# Nanobody substitutions against a RelE/StbE family toxin

The target is a type II toxin-antitoxin system mRNA interferase toxin of the RelE/StbE family, from Hyphomicrobiales.

Target sequence: MKALRLATQFKKDLRLMQSRGLRIAKLEAIVGKLRDGLPLSPIDDDHPLKGPWQSYRCCHVQGDWVLIYKITPDEVLLARTGAHADIFE

Starting nanobody, numbered sequentially rather than by an antibody scheme: QVQLVESGGGVVQPGRSLRLSCAASGFTFRGYTMGWYRQAPGKQRELVARIFFFVDLTNYADSVKGRFTISRDNSKNTMYLQMNSLKPEDTAVYYCAAYIVRGSGGIEYHWGQGTQVTVSS

Backbone model:
């Protein structure tokens, strides 16, 4: 399993998503794959980001709820999570 | 060897408080989601409270929201459940659990032996 690192803003993002009633367990499943070094499924729409998010990836947790993350050989960094519009606008 | 040991259960009057503790040995809580479950006689085990491994985010059963608080101290490898305003319907065996979601979709659970909480006048 890779080490897991959480950005400060990611923690704030999660509290907001929980207050909106979103199921954190869905995120746990994706994070489990990332920690085990396993590929995400095509349904997760995992893809690289560009511009200010260069070197980061984005995947869909559920609907428009996305996870922004970065993988290095030693760790998984969880940078942001939330509605796509909230993060990219 | 992995073990979870609960303590702090007992018999109390309605409206009183108890604090349950769960100490882990053979592994560390780091990376595990922790939770408290309870089982009343003749009923299925149910989730009471859960604290997610990556934040201080929690889930509570509706029946305990506002009365119970889950917390953990990773330096002591211990999880807690503060139970306030206890009611007779809170009577159950309370189990500590730790789990991790594997990328394969499997869930790795560790369970404690349980501690009895009895709320009666």
């Amino acid at each position: 399993m890779k080490a897991l690192r959480l950005a400060t803003q990611f923690k704030k993002d999660l509290r907001l998503m929980q207050s909106r009633g979103l199921r954190i367990a869905k995120l746990e499943a994706i994070v489990g794959k990332l920690r085990d070094g396993l590929p995400l499924s095509p349904i997760d729409d995992d893809h690289p980001l560009k511009g200010p998010w260069q070197s980061y990836r984005c995947c869909h947790v559920q609907g428009d709820w996305v996870l922004i993350y970065k993988i290095t050989p030693d760790e998984v960094l969880l940078a942001r999570t939330g509605a796509h519009a909230d993060i990219f606008e | 060897q992995v073990q979870l040991v609960e303590s702090g259960g007992g018999v109390v009057q309605p409206g009183r408080s108890l604090r349950l503790s769960c100490a882990a040995s053979g592994f560390t809580f780091r990376g595990y989601t922790m939770g408290w479950y309870r089982q009343a006689p003749g009923k299925q085990r149910e989730l009471v409270a859960r604290i997610f491994f990556f934040v201080d985010l929690t889930n509570y059963a509706d029946s305990v929201k506002g009365r119970f608080t889950i917390s953990r101290d990773n330096s002591k490898n211990t999880m807690y459940l503060q139970m306030n305003s206890l009611k007779p319907e809170d009577t159950a065996v309370y189990y500590c659990a730790a789990y991790i979601v594997r990328g394969s979709g499997g869930i790795e659970y560790h369970w404690g032996q349980g501690t009895q909480v009895t709320v009666s006048s």

All structures and binding outcomes below are computational estimates, and none has been measured.

## G103S

Replacing Gly103 in CDR3 with serine is expected to reduce affinity relative to the starting design, the first template. The glycine backbone hydrogen-bonds to target Asp36, whereas the mutant cannot be placed reliably on the toxin. A side chain may fit poorly here, although the uncertain structure cannot show why.

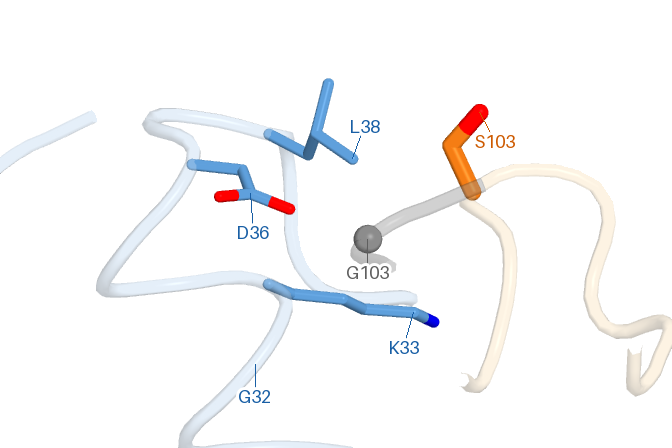
G103S near target Gly32, Lys33, Asp36 and Leu38, with the old residue in gray, the new side chain in orange and target residues in blue. Only one of the repeated predictions is pictured each time, with dashes for its possible hydrogen bonds; a bond that most other predictions lack is treated as absent in the text.

## G31D+F52Y

Combining G31D in CDR1 with F52Y in CDR2 comes out ahead in the prediction. Gly31 offers target Arg35 a backbone hydrogen bond, while the negatively charged Asp31 forms a salt bridge with it. Tyr52 rests against target Ile24 and Glu28, as Phe52 does. Both substitutions enter the template, and this comparison cannot divide the credit.

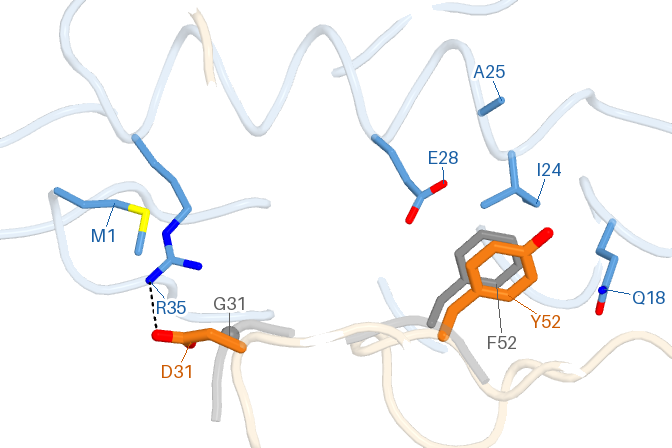
G31D and F52Y with target Met1, Gln18, Ile24, Glu28 and Arg35.

## V55G+G103R

The mutant carrying V55G in CDR2 and G103R in CDR3 underperforms in silico. Val55 only grazes target Leu6 and Arg15, and Gly55 is similarly marginal beside Leu6 and Lys11. Arg103 lies against target Leu38 but lacks the backbone hydrogen bond to Asp36, a plausible cost. The template is unchanged.

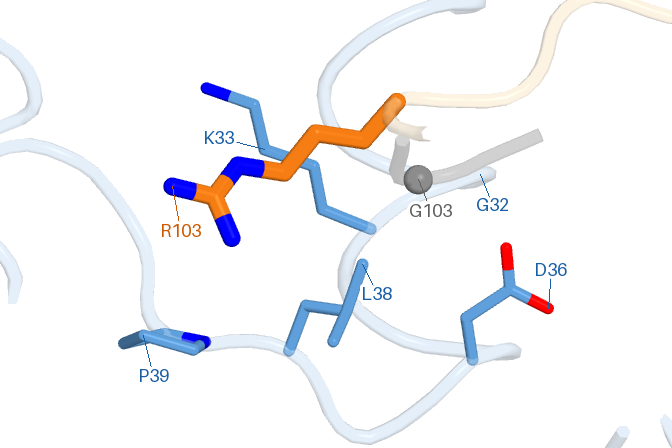
G103R with target Gly32, Lys33, Asp36, Leu38 and Pro39.

## V101Y+G103R

With V101Y and G103R together in CDR3, the nanobody is less likely to bind, by the model. Tyr101 keeps the valine's contact with target Glu28 and adds Ala29, while binder Phe53 and Val55 also gain packing. Arg103, however, leans on target Asp36 and Leu38 without the backbone hydrogen bond, and binder Arg102 loses its salt bridge to Asp36. The added packing apparently cannot compensate for these polar interactions.

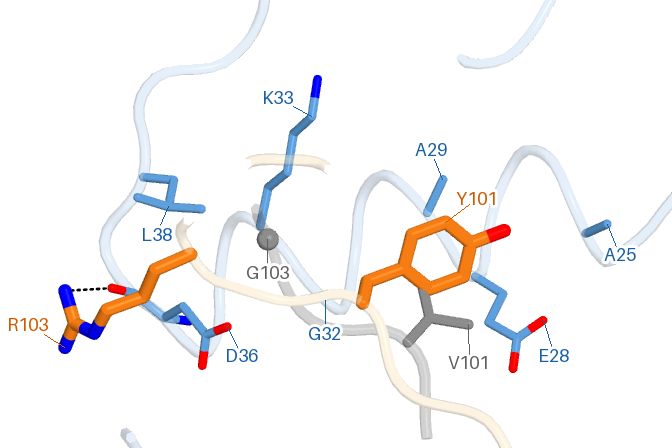
V101Y and G103R with target Glu28, Ala29, Asp36 and Leu38.

## V55G

On its own, V55G outperforms the template in silico and is carried forward. Faint contacts with target Leu6 and Arg15 give way to faint ones with Leu6 and Lys11, which does not explain the gain. Glycine may let CDR2 adopt a conformation that a β-branched valine disfavors. The result also points to G103R as the liability in V55G+G103R.

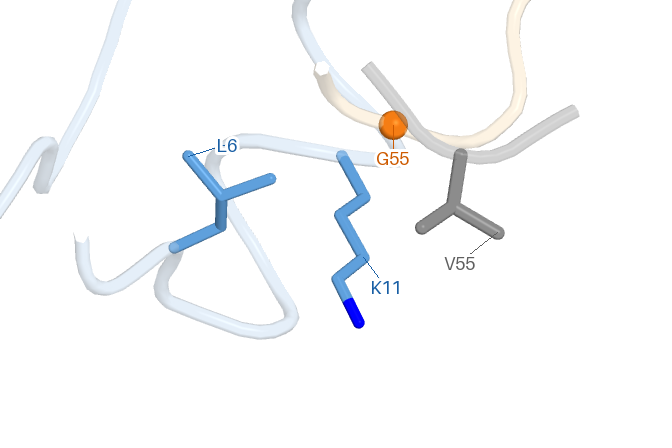
V55G with target Leu6 and Lys11.

## D31Y

Tyrosine in place of Asp31 leaves predicted affinity about the same. The aspartate touches target Met1 and forms a salt bridge with Arg35; the tyrosine instead lies against Arg35, and binder Phe54 gains contact with target Val31. Aromatic packing on arginine may stand in for charge pairing. The template keeps Asp31.

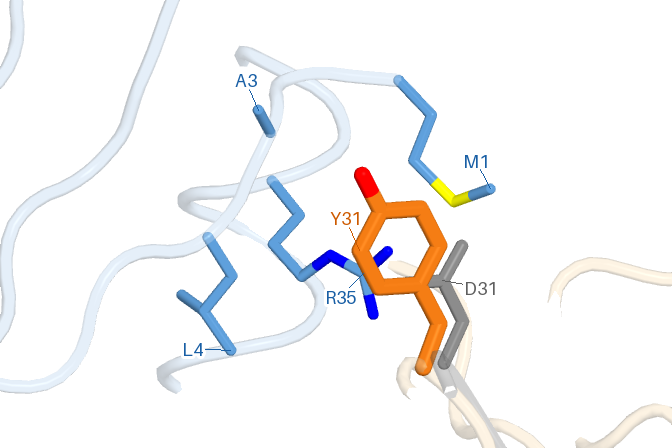
D31Y with target Met1, Ala3, Leu4 and Arg35.

## F53M

The CDR2 substitution F53M is expected to enhance affinity and joins the template. Phe53 contacts target Leu4 and Val31, whereas Met53 keeps only Leu4. The neighboring binder residue Phe54 now reaches target Val31 and Leu78, suggesting that a slimmer side chain at 53 lets that ring settle further into the hydrophobic surface between helix and strand.

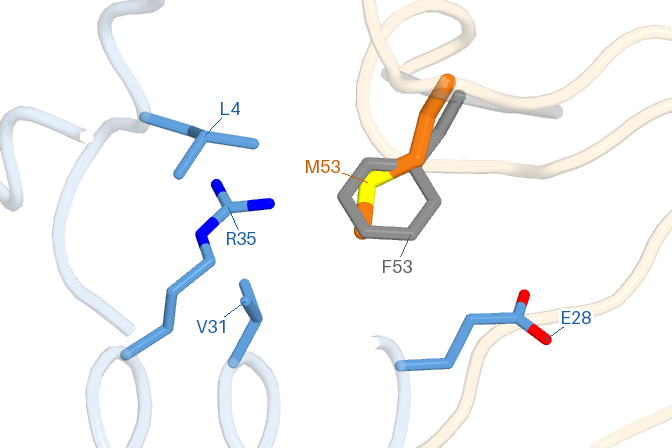
F53M with target Leu4, Glu28, Val31 and Arg35.

## Y52R

Y52R, in CDR2, comes out far behind in the prediction. Like tyrosine, arginine contacts target Ile24, but it replaces packing on Glu28 with a salt bridge. Meanwhile, binder Tyr99 loses both its hydrogen bond and its packing with that glutamate. The new charge pair appears to displace a more valuable arrangement.

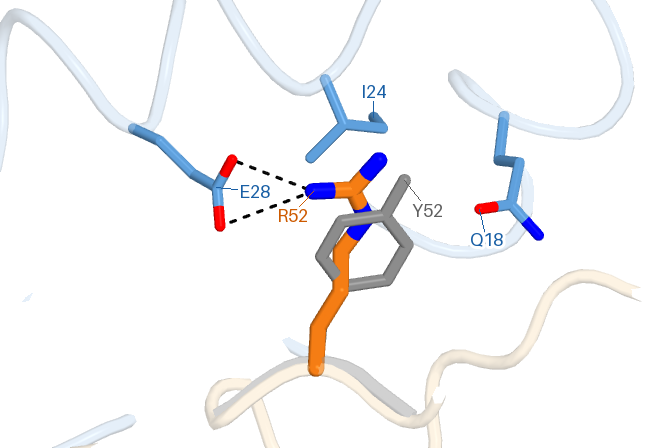
Y52R with target Gln18, Ile24 and Glu28.

## Y52R+G103Q

The double mutant Y52R+G103Q is far less likely to bind than the template, by the model. In the template, Tyr52 sits against target Ile24 and Glu28, and Gly103 hydrogen-bonds to Asp36. The mutant has no dependable predicted binding mode, so its contacts cannot be assigned, although both positions have already appeared sensitive.

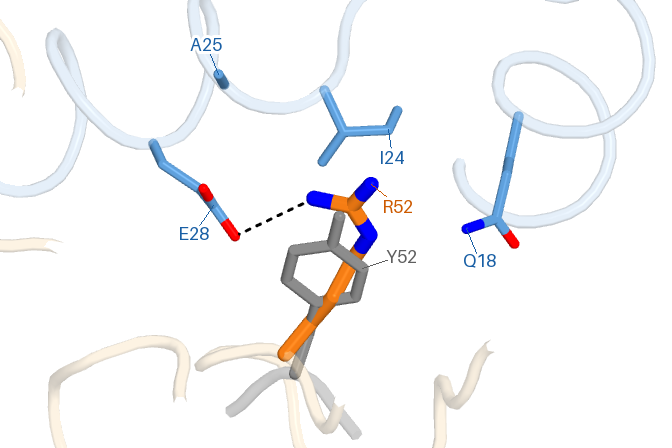
Y52R with target Gln18, Ile24, Ala25 and Glu28.

## G103Y+S104N

The adjacent CDR3 substitutions G103Y+S104N are expected to reduce affinity sharply. Tyr103 trades the backbone hydrogen bond to target Asp36 for packing against Lys33 and Leu38. Ser104 brushes target Leu38, while Asn104 has no consistent partner, and binder Met53 loses its contact with target Leu4. Bulk at 103 may shift the wider interface, though its effect is not isolated.

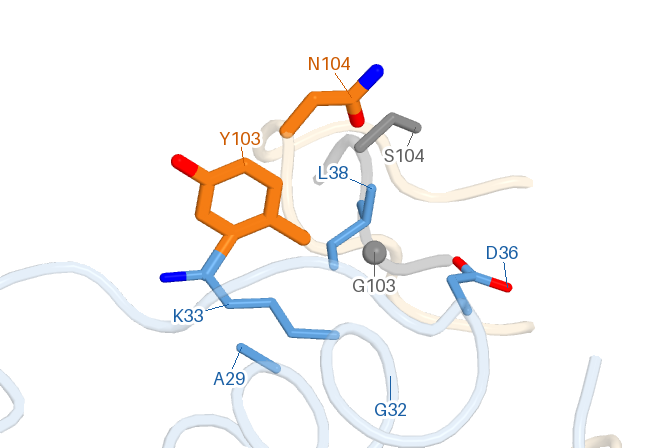
G103Y and S104N with target Ala29, Gly32, Lys33, Asp36 and Leu38.

## T58P

Proline in place of Thr58 in CDR2 comes out level in the prediction and is not retained. Both residues hydrogen-bond to target Gln18 through the backbone, which probably explains why the side chain matters little in this exchange.

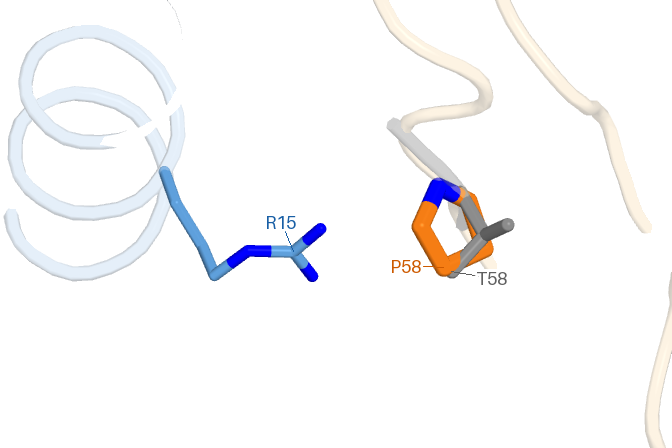
T58P with target Arg15.

## Y52F

Returning Tyr52 to phenylalanine underperforms in silico. Both rings lie against target Ile24 and Glu28, so the contacts do not account for the difference. This substitution does isolate the tyrosine hydroxyl as favorable in the current template, suggesting that F52Y contributes to the earlier gain of G31D+F52Y.

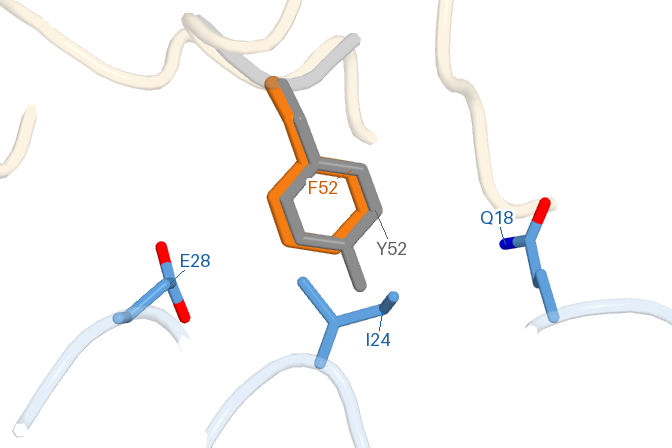
Y52F with target Gln18, Ile24 and Glu28.

## S104W

The CDR3 mutant S104W is about as likely to bind as the template, by the model. Serine skims target Leu38, and even the much larger tryptophan makes only glancing contact with Asp36 and Leu38. Position 104 seems to lie at the rim, where bulk is tolerated but adds little. Ser104 stays.

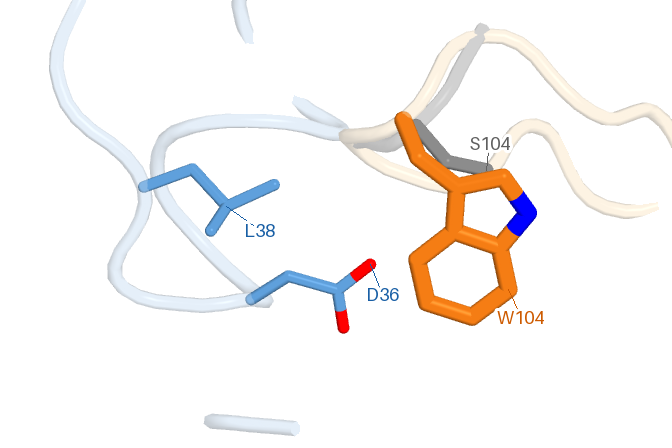
S104W with target Asp36 and Leu38.

## M53I+V101F

Pairing M53I in CDR2 with V101F in CDR3 comes out ahead in the prediction, and this mutant becomes the template. Ile53 preserves the methionine's hydrophobic contact with target Leu4. Where Val101 meets only target Glu28, Phe101 extends along the helix to Ala25 and Ala29, whose small side chains leave room for a ring. Either substitution, or both, could supply the gain.

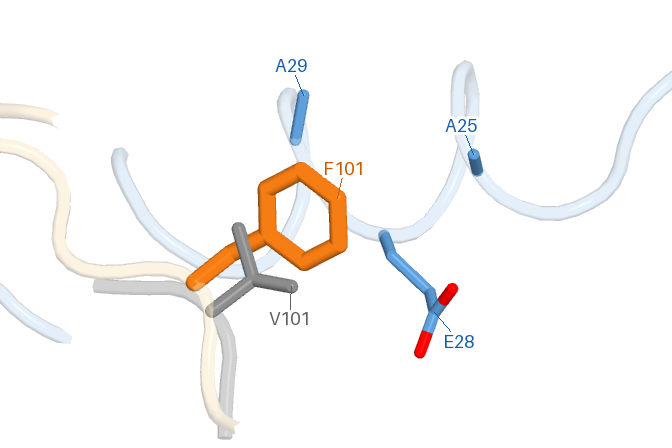
V101F with target Ala25, Glu28 and Ala29.

## F101Y

F101Y performs on a par with the template in silico and is not adopted. Tyr101 keeps the contacts with target Glu28 and Ala29 but loses Ala25. This stretch of helix appears to accept either aromatic ring.

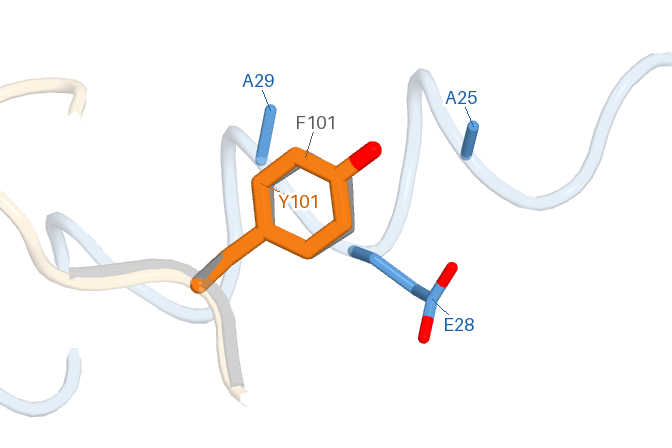
F101Y with target Ala25, Glu28 and Ala29.

## F101I

Substituting isoleucine for Phe101 is expected to leave affinity essentially unchanged. Ile101 contacts only target Glu28, giving up Ala25 and Ala29. The alanine contacts therefore seem dispensable, which cautions against crediting them for the gain of M53I+V101F. The template retains Phe101.

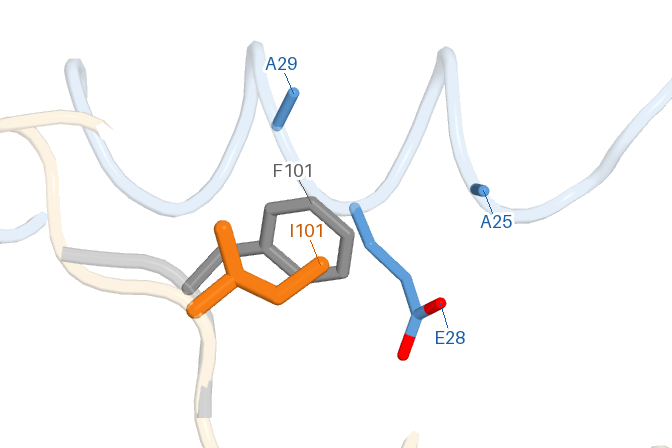
F101I with target Ala25, Glu28 and Ala29.

## D31N+S104G

D31N in CDR1 together with S104G in CDR3 roughly ties with the template in the prediction. Neutral Asn31 replaces the salt bridge to target Arg35 with a hydrogen bond and also touches Met1. Ser104 grazes target Asp36 and Leu38, and Gly104 only the latter. A negative charge at 31 again appears optional, and neither substitution is kept.

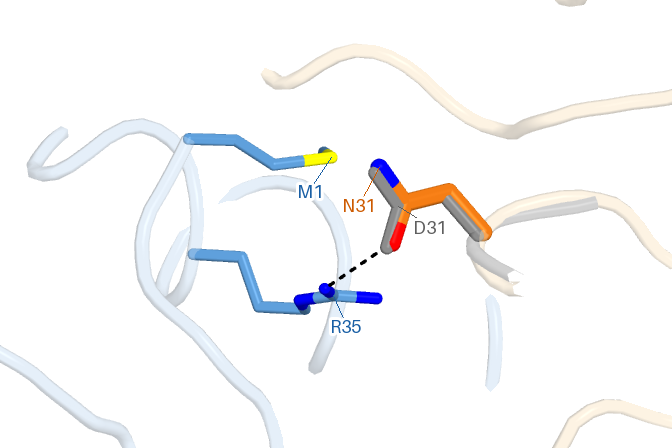
D31N with target Met1 and Arg35.

## Y52H

Histidine in place of Tyr52 underperforms by a wide margin in silico. His52 still touches target Ile24 and exchanges packing on Glu28 for a hydrogen bond, while binder Tyr99 loses its packing against that glutamate. As with arginine, a direct polar bond from position 52 may come at the expense of aromatic packing around Glu28.

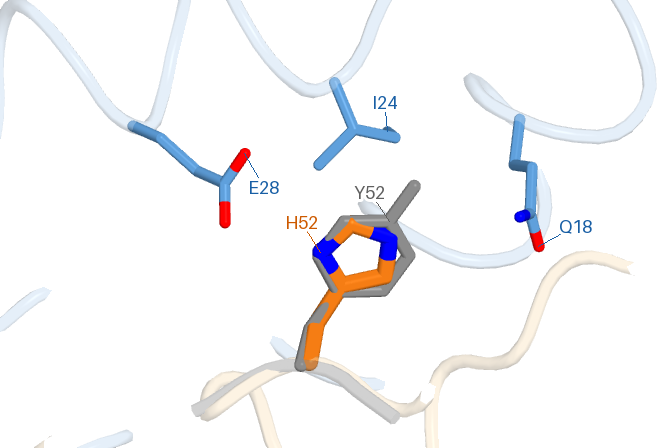
Y52H with target Gln18, Ile24 and Glu28.

## G31D+F52Y+F53I+V55G+V101F

The best design in the series carries these five substitutions and comes out far ahead of the starting nanobody in the prediction, with a confidently modelled interface.

Final sequence: QVQLVESGGGVVQPGRSLRLSCAASGFTFRDYTMGWYRQAPGKQRELVARIYIFGDLTNYADSVKGRFTISRDNSKNTMYLQMNSLKPEDTAVYYCAAYIFRGSGGIEYHWGQGTQVTVSS

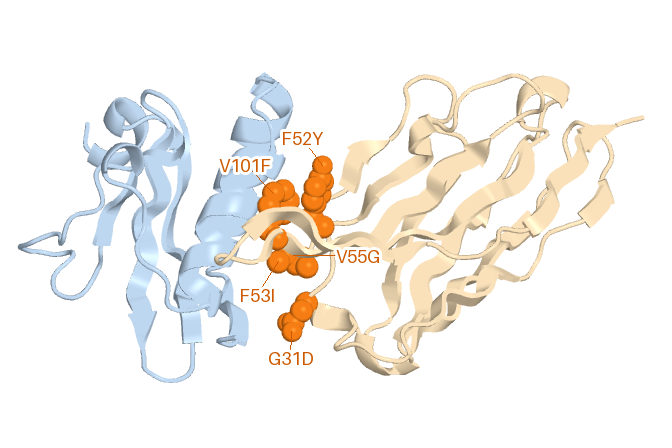
The whole final complex, with the target in pale blue, the binder in pale orange and side chains that differ from the start as orange spheres.

## What the predictions favor

The predictions favor a hydrophobic center supplied by CDR2. Binder Phe54 nestles among target Leu4, Phe10, Leu14, Ile24, Leu27, Glu28, Val31 and Leu78, and binder Leu57 covers target Leu14, Arg15, Gln18 and Ile24. Neither is varied, so their importance is inferred from contacts alone. Beside them, an aliphatic side chain such as methionine or isoleucine is favored at 53, and glycine is preferred to valine at 55.

Target Glu28 is a second focus, receiving hydrogen bonds from binder Thr33 and Tyr99 and packing from Tyr52 and Phe101. Tyrosine is the best residue tried at 52, whereas 101 accepts phenylalanine, tyrosine or isoleucine. Further along the helix, target Asp36 is best served by a salt bridge from binder Arg102 and a backbone hydrogen bond from Gly103. Binder position 31 can meet target Arg35 with aspartate, asparagine or tyrosine, and positions 58 and 104 appear permissive.

The predictions argue against arginine or histidine at binder position 52, despite their new polar bonds, and against replacing Gly103, since every mutant that does so falls behind. On this target, they favor preserving the existing interactions around Glu28 and Asp36 over adding contacts that disturb them.